Biochemist: The target is a DUF982 domain-containing protein from Hyphomicrobiales: MATKKFRAPVVVYIAGPKGFALIESLEQASDFLFDHWPGNDSLAWTDAMKRCADDDAVDDASAAFLAALKDAGIGYDRTVEIY

The starting minibinder is: SSLVEELRRNRDSLRRAAREAMRLIESEEERRDFLRGRDILVELFAAAEAGDEEEAIRILRENDKGALLRMLRAGAEALRSPSAEEAIEAIERQ

Co-folded model of the target and the binder:
Amino acid sequence: MATKKFRAPVVVYIAGPKGFALIESLEQASDFLFDHWPGNDSLAWTDAMKRCADDDAVDDASAAFLAALKDAGIGYDRTVEIY
Amino acid sequence: SSLVEELRRNRDSLRRAAREAMRLIESEEERRDFLRGRDILVELFAAAEAGDEEEAIRILRENDKGALLRMLRAGAEALRSPSAEEAIEAIERQ
């Protein structure tokens, strides 16, 4: 059960006192998708959930995660990639 | 042990079971069922964090407990998680 890290952590903007969540790994992304499900039948969101939970290649899972955020209209910024 | 105590003790295992059930979704009906169960589980965790046993029991009484149990059992079975099974049994007893 490996926790894979994103190449570039993602800052996701959410309502609440903190105002954002920092997503650094597949596990954190999977938890975020579960906790912040937008309450619709988004295929992008479901696809991201499956890819992040299945330990898919991290780049594919990261792309699916960002696509889900964009589809739901959730603001985000990518941080600097770490090589 | 109380429902709140079991939920707090087994929170991580229950989250893993729900995440695994999420991975297994194949149809729109399964997606809708999962969403109902997911909403209930989030409310239960909030009640457990508050230590509010009566609220946790009310949540189970007033919502689709079956959807919650189906979700959690699917994930717990796939993961072979005894910890999740203990919490599932506590939920079922309510």

Structural biologist: All structures and binding effects here are computed, not measured.

Biochemist: Is the effect of the binder replacements M22Y and R31I on affinity positive, negative, or null?

Structural biologist: Negative, by prediction, so the starting design remains the incumbent. The replacements lie in helices 1 and 2, but neither design docks convincingly, so contacts cannot explain the decline.

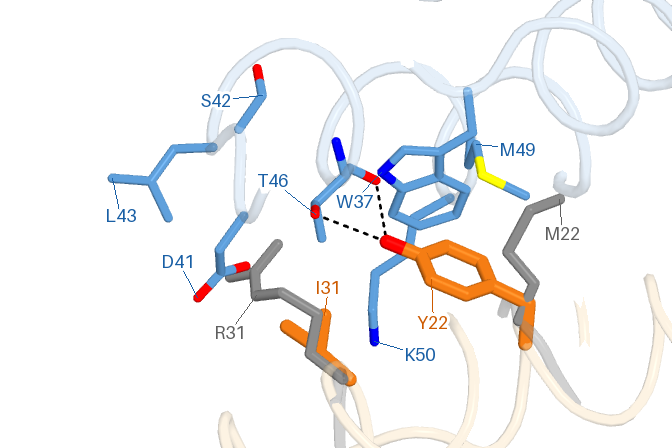
M22Y and R31I near target D41, T46 and M49, with old side chains gray, new ones orange and target residues blue. These views use one predicted model apiece and draw its polar contacts as dashes; the text counts only contacts that most of the models share.

Biochemist: Is V42S with A90V likely to harm binding?

Structural biologist: No, it is predicted to be about neutral, and the incumbent stays. These changes in helices 2 and 5 leave the binder's placement uncertain.

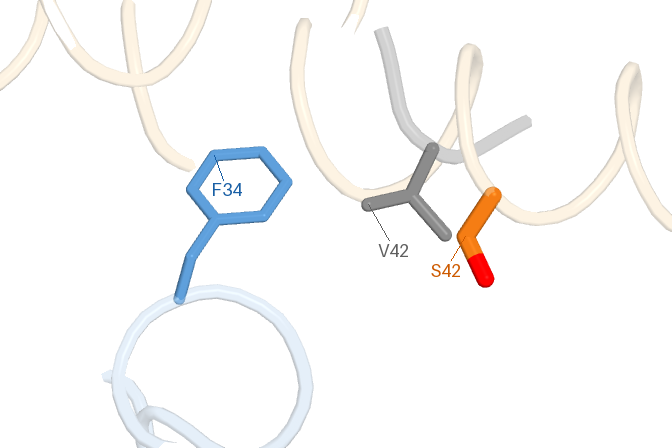
V42S beside target F34.

Biochemist: What happens to affinity when I25V and L35F are introduced?

Structural biologist: Predicted affinity rises sharply, and this mutant becomes the incumbent. A defined interface appears: loop residue V25 makes a backbone hydrogen bond with target K50, while F35 in helix 2 rests against target W37 and M49. An aromatic ring plausibly suits that hydrophobic pair, though neither replacement is tested alone.

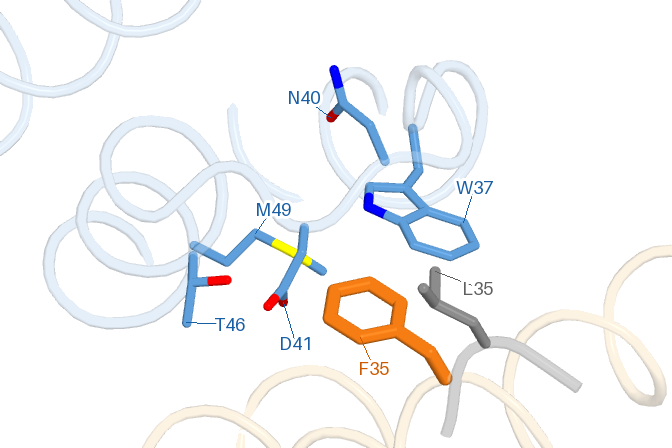
L35F near target W37, T46 and M49.

Biochemist: True or false: V25A with R31A would cost some binding.

Structural biologist: True, the predicted loss is large. The mutant has no reliable placement. Alanine cannot reproduce the salt bridge from R31, in helix 2, to target D41, or its packing against target T46, though trimming V25 may also matter.

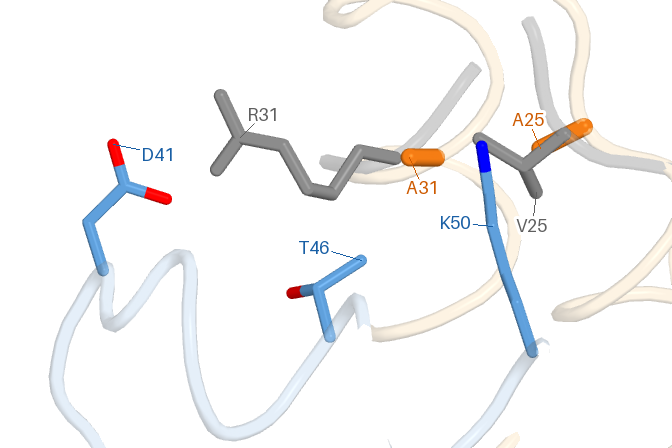
R31A and V25A laid onto the earlier pose, with target D41, T46 and K50.

Biochemist: In your opinion, do E28I and F35I push affinity up or down?

Structural biologist: Far down, in the model, and docking becomes uncertain. Removing E28 from helix 2 should relieve repulsion with target D41, so I suspect the lost ring against target W37 and M49.

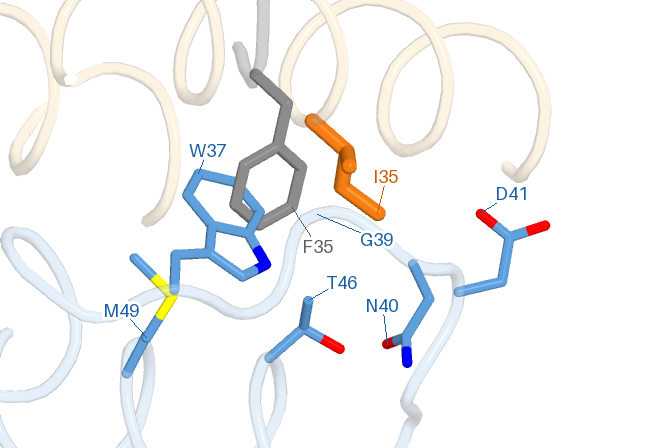
F35I near target W37 and M49.

Biochemist: Is the effect of V25F with R38Y positive, negative, or null?

Structural biologist: Strongly negative, as computed, with no clear binding mode left. R38 in helix 2 hydrogen-bonds to the target backbone at F34 and D35 and lies against target F34 and W37. Tyrosine probably cannot match that bonding, and phenylalanine might crowd the loop near target K50.

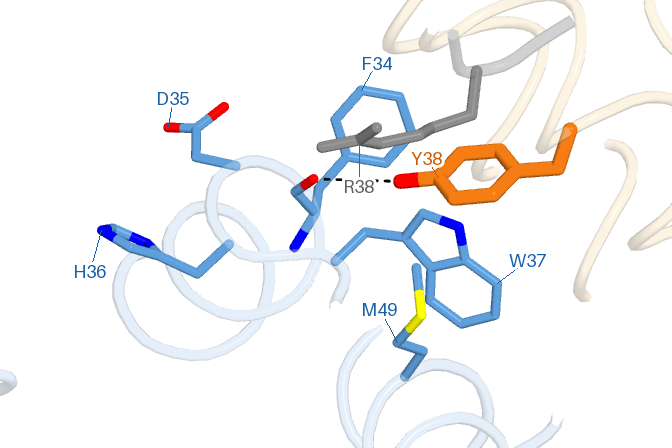
R38Y near target F34, D35 and W37.

Biochemist: Are R15K and A18G, in helix 1, likely to be harmful?

Structural biologist: No, they are predicted to help, and both enter the incumbent. Lysine keeps arginine's salt bridges to target D31 and D35, loses a backbone hydrogen bond, and adds packing against target F34. Glycine largely withdraws from that ring, as does binder V42, while binder R19 gains contact with it. Removing the methyl may let the neighbours settle differently.

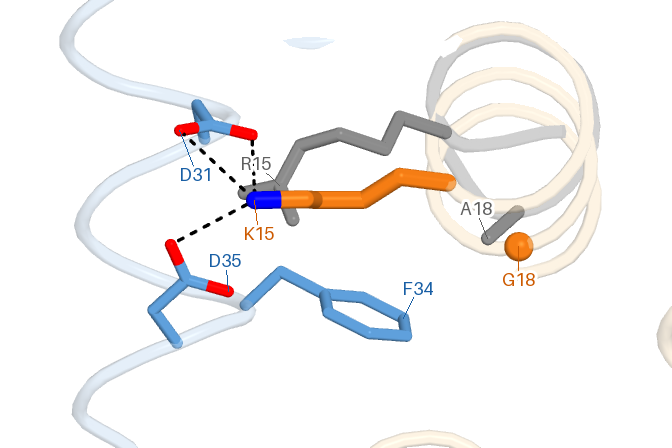
R15K and A18G with target D31, F34 and D35.

Biochemist: What happens to affinity with F35S and V42D?

Structural biologist: Modelled affinity falls steeply, and no dependable complex forms. Serine removes the ring contacting target W37 and M49, while aspartate puts a charge where valine grazes target F34. Both seem poor partners for nonpolar surfaces.

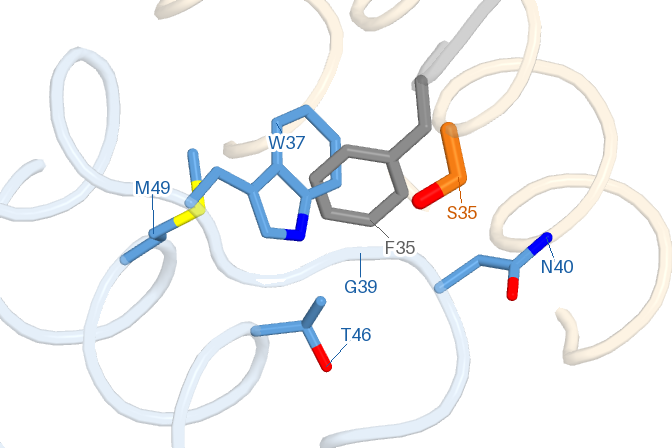
F35S near target W37 and M49.

Biochemist: True or false: E20H with F34K would cost binding.

Structural biologist: True, a great deal by prediction. The binder's own F34, in helix 2, nestles against target F34 and M49, whereas lysine only brushes target W37. Binder M22 also loses target K50. Position 20, previously without steady contact, just reaches target A53, probably too little to compensate.

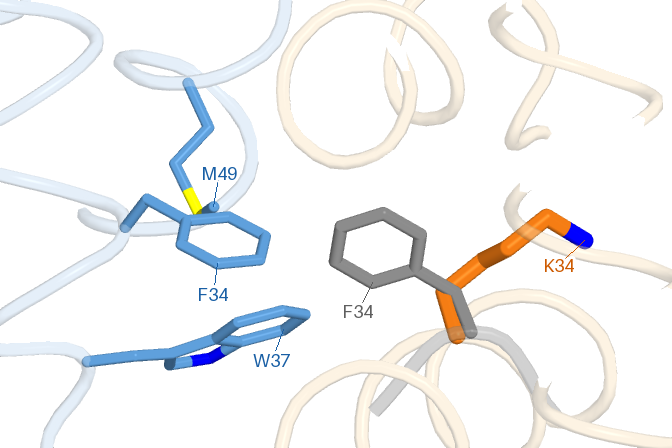
Binder F34K near target F34, W37 and M49.

Biochemist: Which way would you say R31H and F35N push affinity?

Structural biologist: Steeply down, the prediction says, with no settled docking. Histidine is shorter than arginine and mostly neutral, making the bridge to target D41 unlikely, and polar asparagine offers little to target W37 and M49.

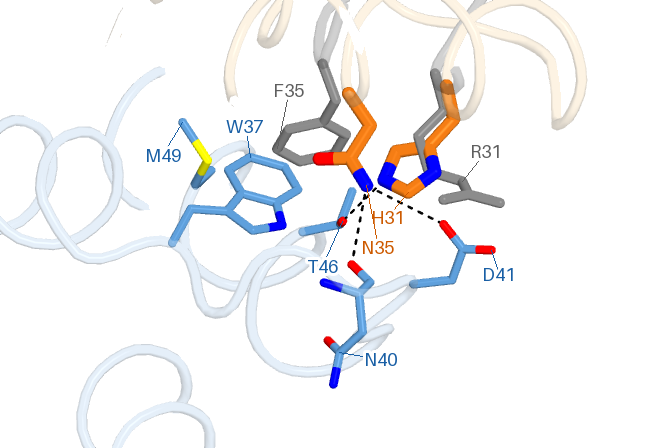
R31H and F35N with target W37, D41, T46 and M49.

Biochemist: Is K15R with F35L positive, negative, or null for affinity?

Structural biologist: Very negative in the model. Both restore starting residues, and the defined interface disappears. An earlier incumbent docks with R15 bridging target D31 and D35, so losing the ring at 35 is the likelier cause, although that incumbent also has A18.

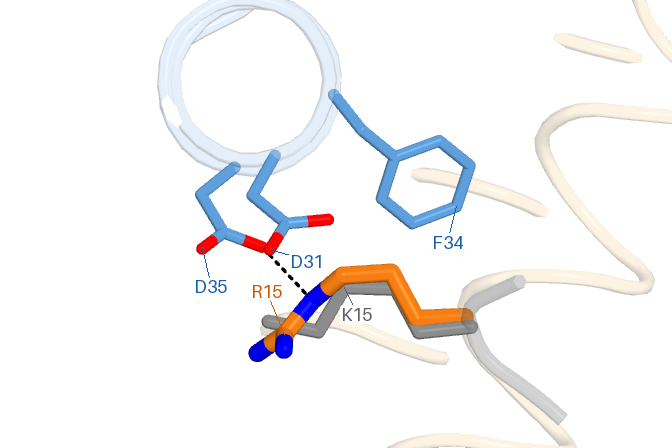
K15R near target D31, F34 and D35.

Biochemist: Is M22F with V25A likely to hurt binding?

Structural biologist: Yes, severe harm is predicted. M22 in helix 1 fits against target T46, M49 and K50. Phenylalanine keeps those and adds target W37, but position 25 loses its hydrogen bond, R31 loses target D41 and T46, and K15 stops packing against target D31. The rigid ring may displace its neighbours.

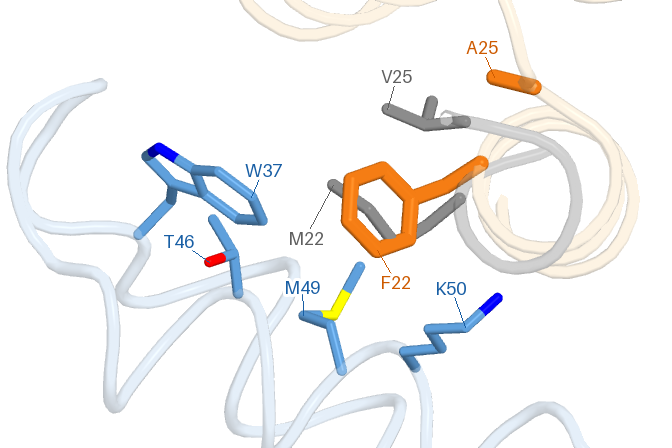
M22F and V25A with target W37, T46, M49 and K50.

Biochemist: What happens when R19Y and F34W go into the binder?

Structural biologist: Computed affinity falls a long way. Tyrosine in helix 1 gains hydrogen bonds to target S30 and the M49 backbone, but surrenders arginine's salt bridges to target E27 and D31. Tryptophan retains phenylalanine's partners, yet binder F35 trades target M49 for T46, and binder L41 leaves target F34. Lost charge pairing and extra bulk could both contribute.

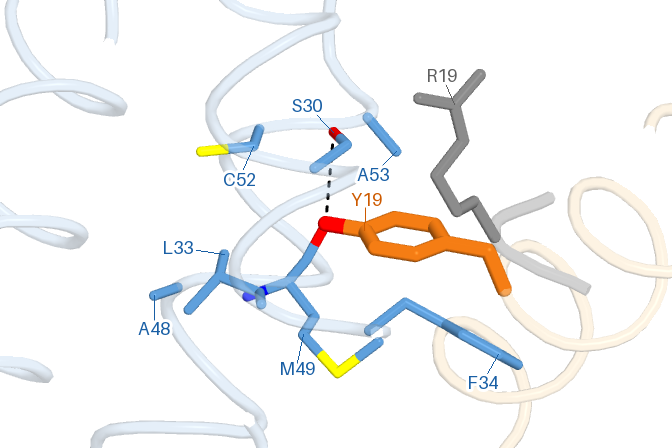
R19Y near target S30, F34 and M49.

Biochemist: True or false: F35M with R38W would weaken binding.

Structural biologist: True, the expected loss is large. Methionine touches target W37, D41 and T46 but leaves M49. Tryptophan still covers target F34 and W37 without arginine's bonds to the backbone, and K15 loses target D31. New hydrogen bonds from binder R23, R31 and D39 apparently cannot compensate.

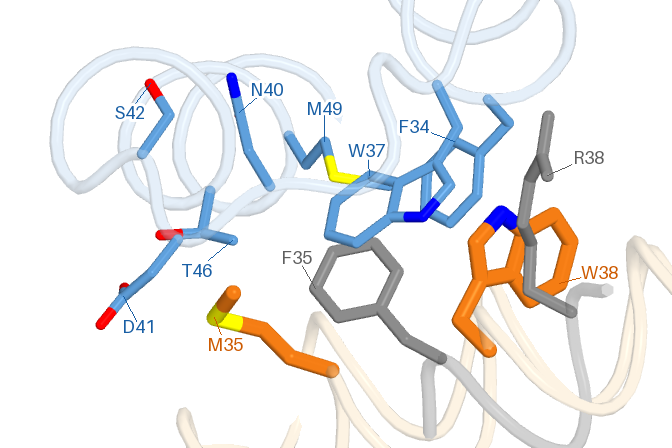
F35M and R38W with target F34, W37, D41 and T46.

Biochemist: I'd welcome your view on M22S with R31K: up or down?

Structural biologist: Far down, by prediction, and the binder finds no convincing position. Serine probably cannot fill methionine's place against target T46, M49 and K50. Lysine preserves the charge facing target D41, but has less reach.

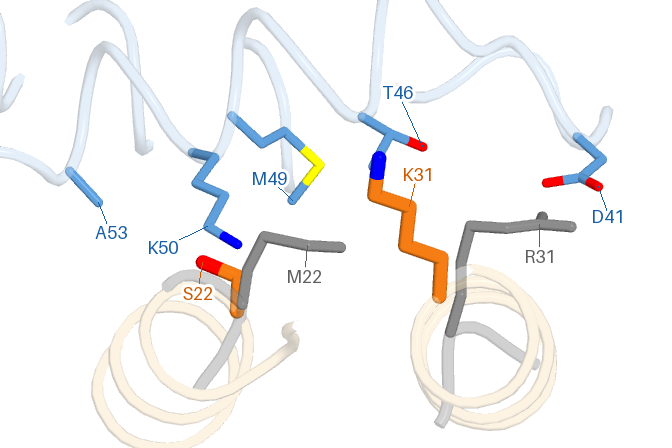
M22S and R31K with target D41, T46, M49 and K50.

Biochemist: Is the effect of K15V with R16H positive, negative, or null?

Structural biologist: Heavily negative, as modelled, leaving the complex unresolved. R16 only skims target E27, so the likelier cost is losing K15's salt bridges to target D31 and D35.

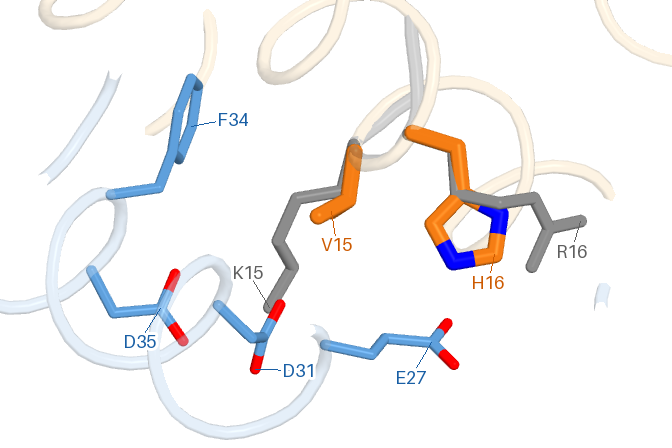
K15V and R16H laid onto the earlier pose, with target E27, D31 and D35.

Biochemist: Are R23Y and R38Y likely to be harmful?

Structural biologist: Yes, a large drop is predicted. Docking becomes unreliable, as in the other R38Y mutant. Besides changing the arginine that grips the target backbone, this one removes R23 in helix 1, which lies against target A53 and D54 and pairs with the latter's charge.

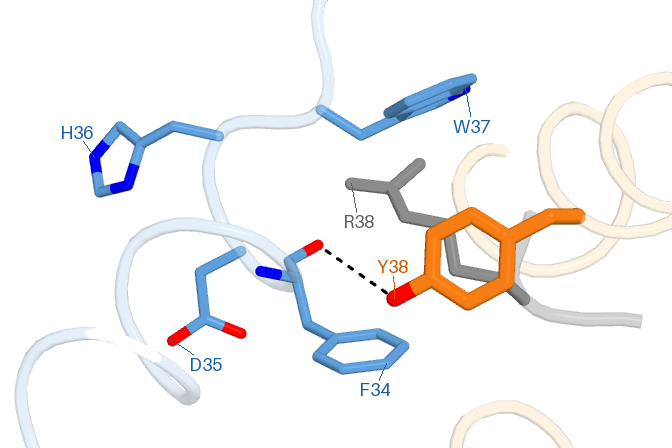
R38Y beside target F34, D35, H36 and W37.

Biochemist: What happens to affinity with R23I and R31K?

Structural biologist: Predicted affinity falls sharply. Isoleucine keeps target A53 but loses D54. Lysine still bridges to target D41 but leaves T46, and K15 loses packing against target D31. Charge alone may be insufficient at 31, though the effects cannot be separated.

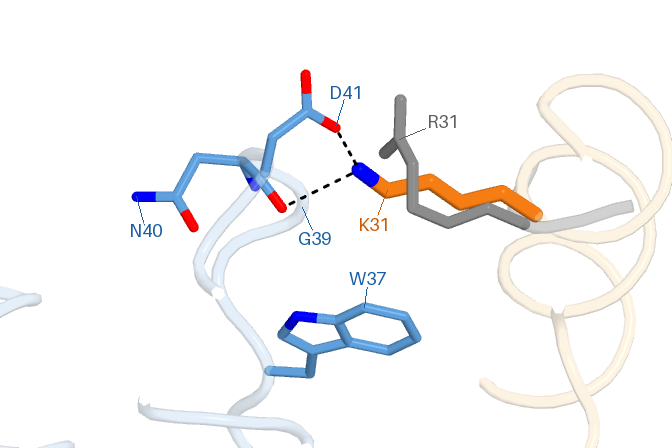
R31K near target W37 and D41, with the old binder laid onto the new pose.

Biochemist: True or false: L24Y with V42I would cost binding.

Structural biologist: False; it gains predicted binding, and both replacements are kept. Isoleucine's extra carbon turns a glancing touch on target F34 into packing, and R19 adds packing against target D31. Position 24 in helix 1 has no steady target contact before or after, so I42 is the more plausible contributor.

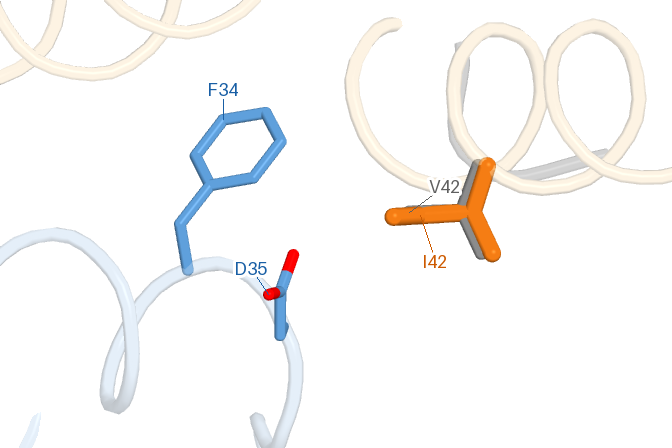
V42I beside target F34 and D35.

Biochemist: Which design is best overall?

Structural biologist: That mutant, predicted to bind far better than the start. It carries R15K, A18G, L24Y, I25V, L35F and V42I: SSLVEELRRNRDSLKRAGREAMRYVESEEERRDFFRGRDILIELFAAAEAGDEEEAIRILRENDKGALLRMLRAGAEALRSPSAEEAIEAIERQ

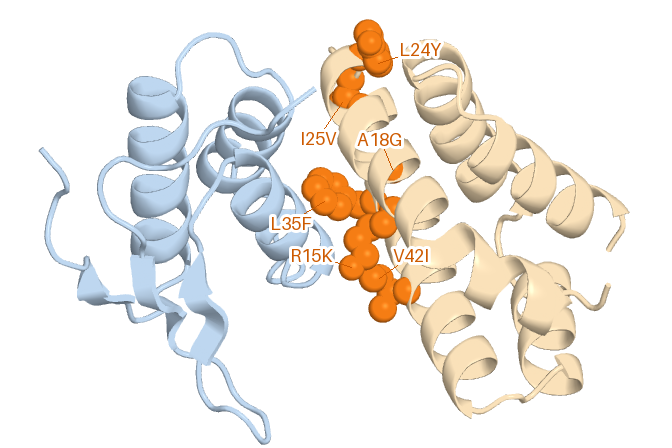
The final complex, with target pale blue, binder pale orange and side chains differing from the start as orange spheres.

Biochemist: What does this target want from a binder?

Structural biologist: The predictions favor a hydrophobic centre covering target F34, W37 and M49, built from binder phenylalanines at 34 and 35, flexible methionine at 22, and aliphatic L41 and I42.

Around it, they favor positive binder side chains: K15 for target D31 and D35, R19 for target E27, R31 for target D41, and R23 near target D54. Binder R38 bonds to the target backbone, and V25 makes a backbone bond with target K50.

Since replacements come in pairs, individual preferences remain inferences. Still, the predictions argue against removing those positive charges, giving up either phenylalanine ring, or placing bulky aromatics at 19, 22, 25 or 38, even when they add contacts.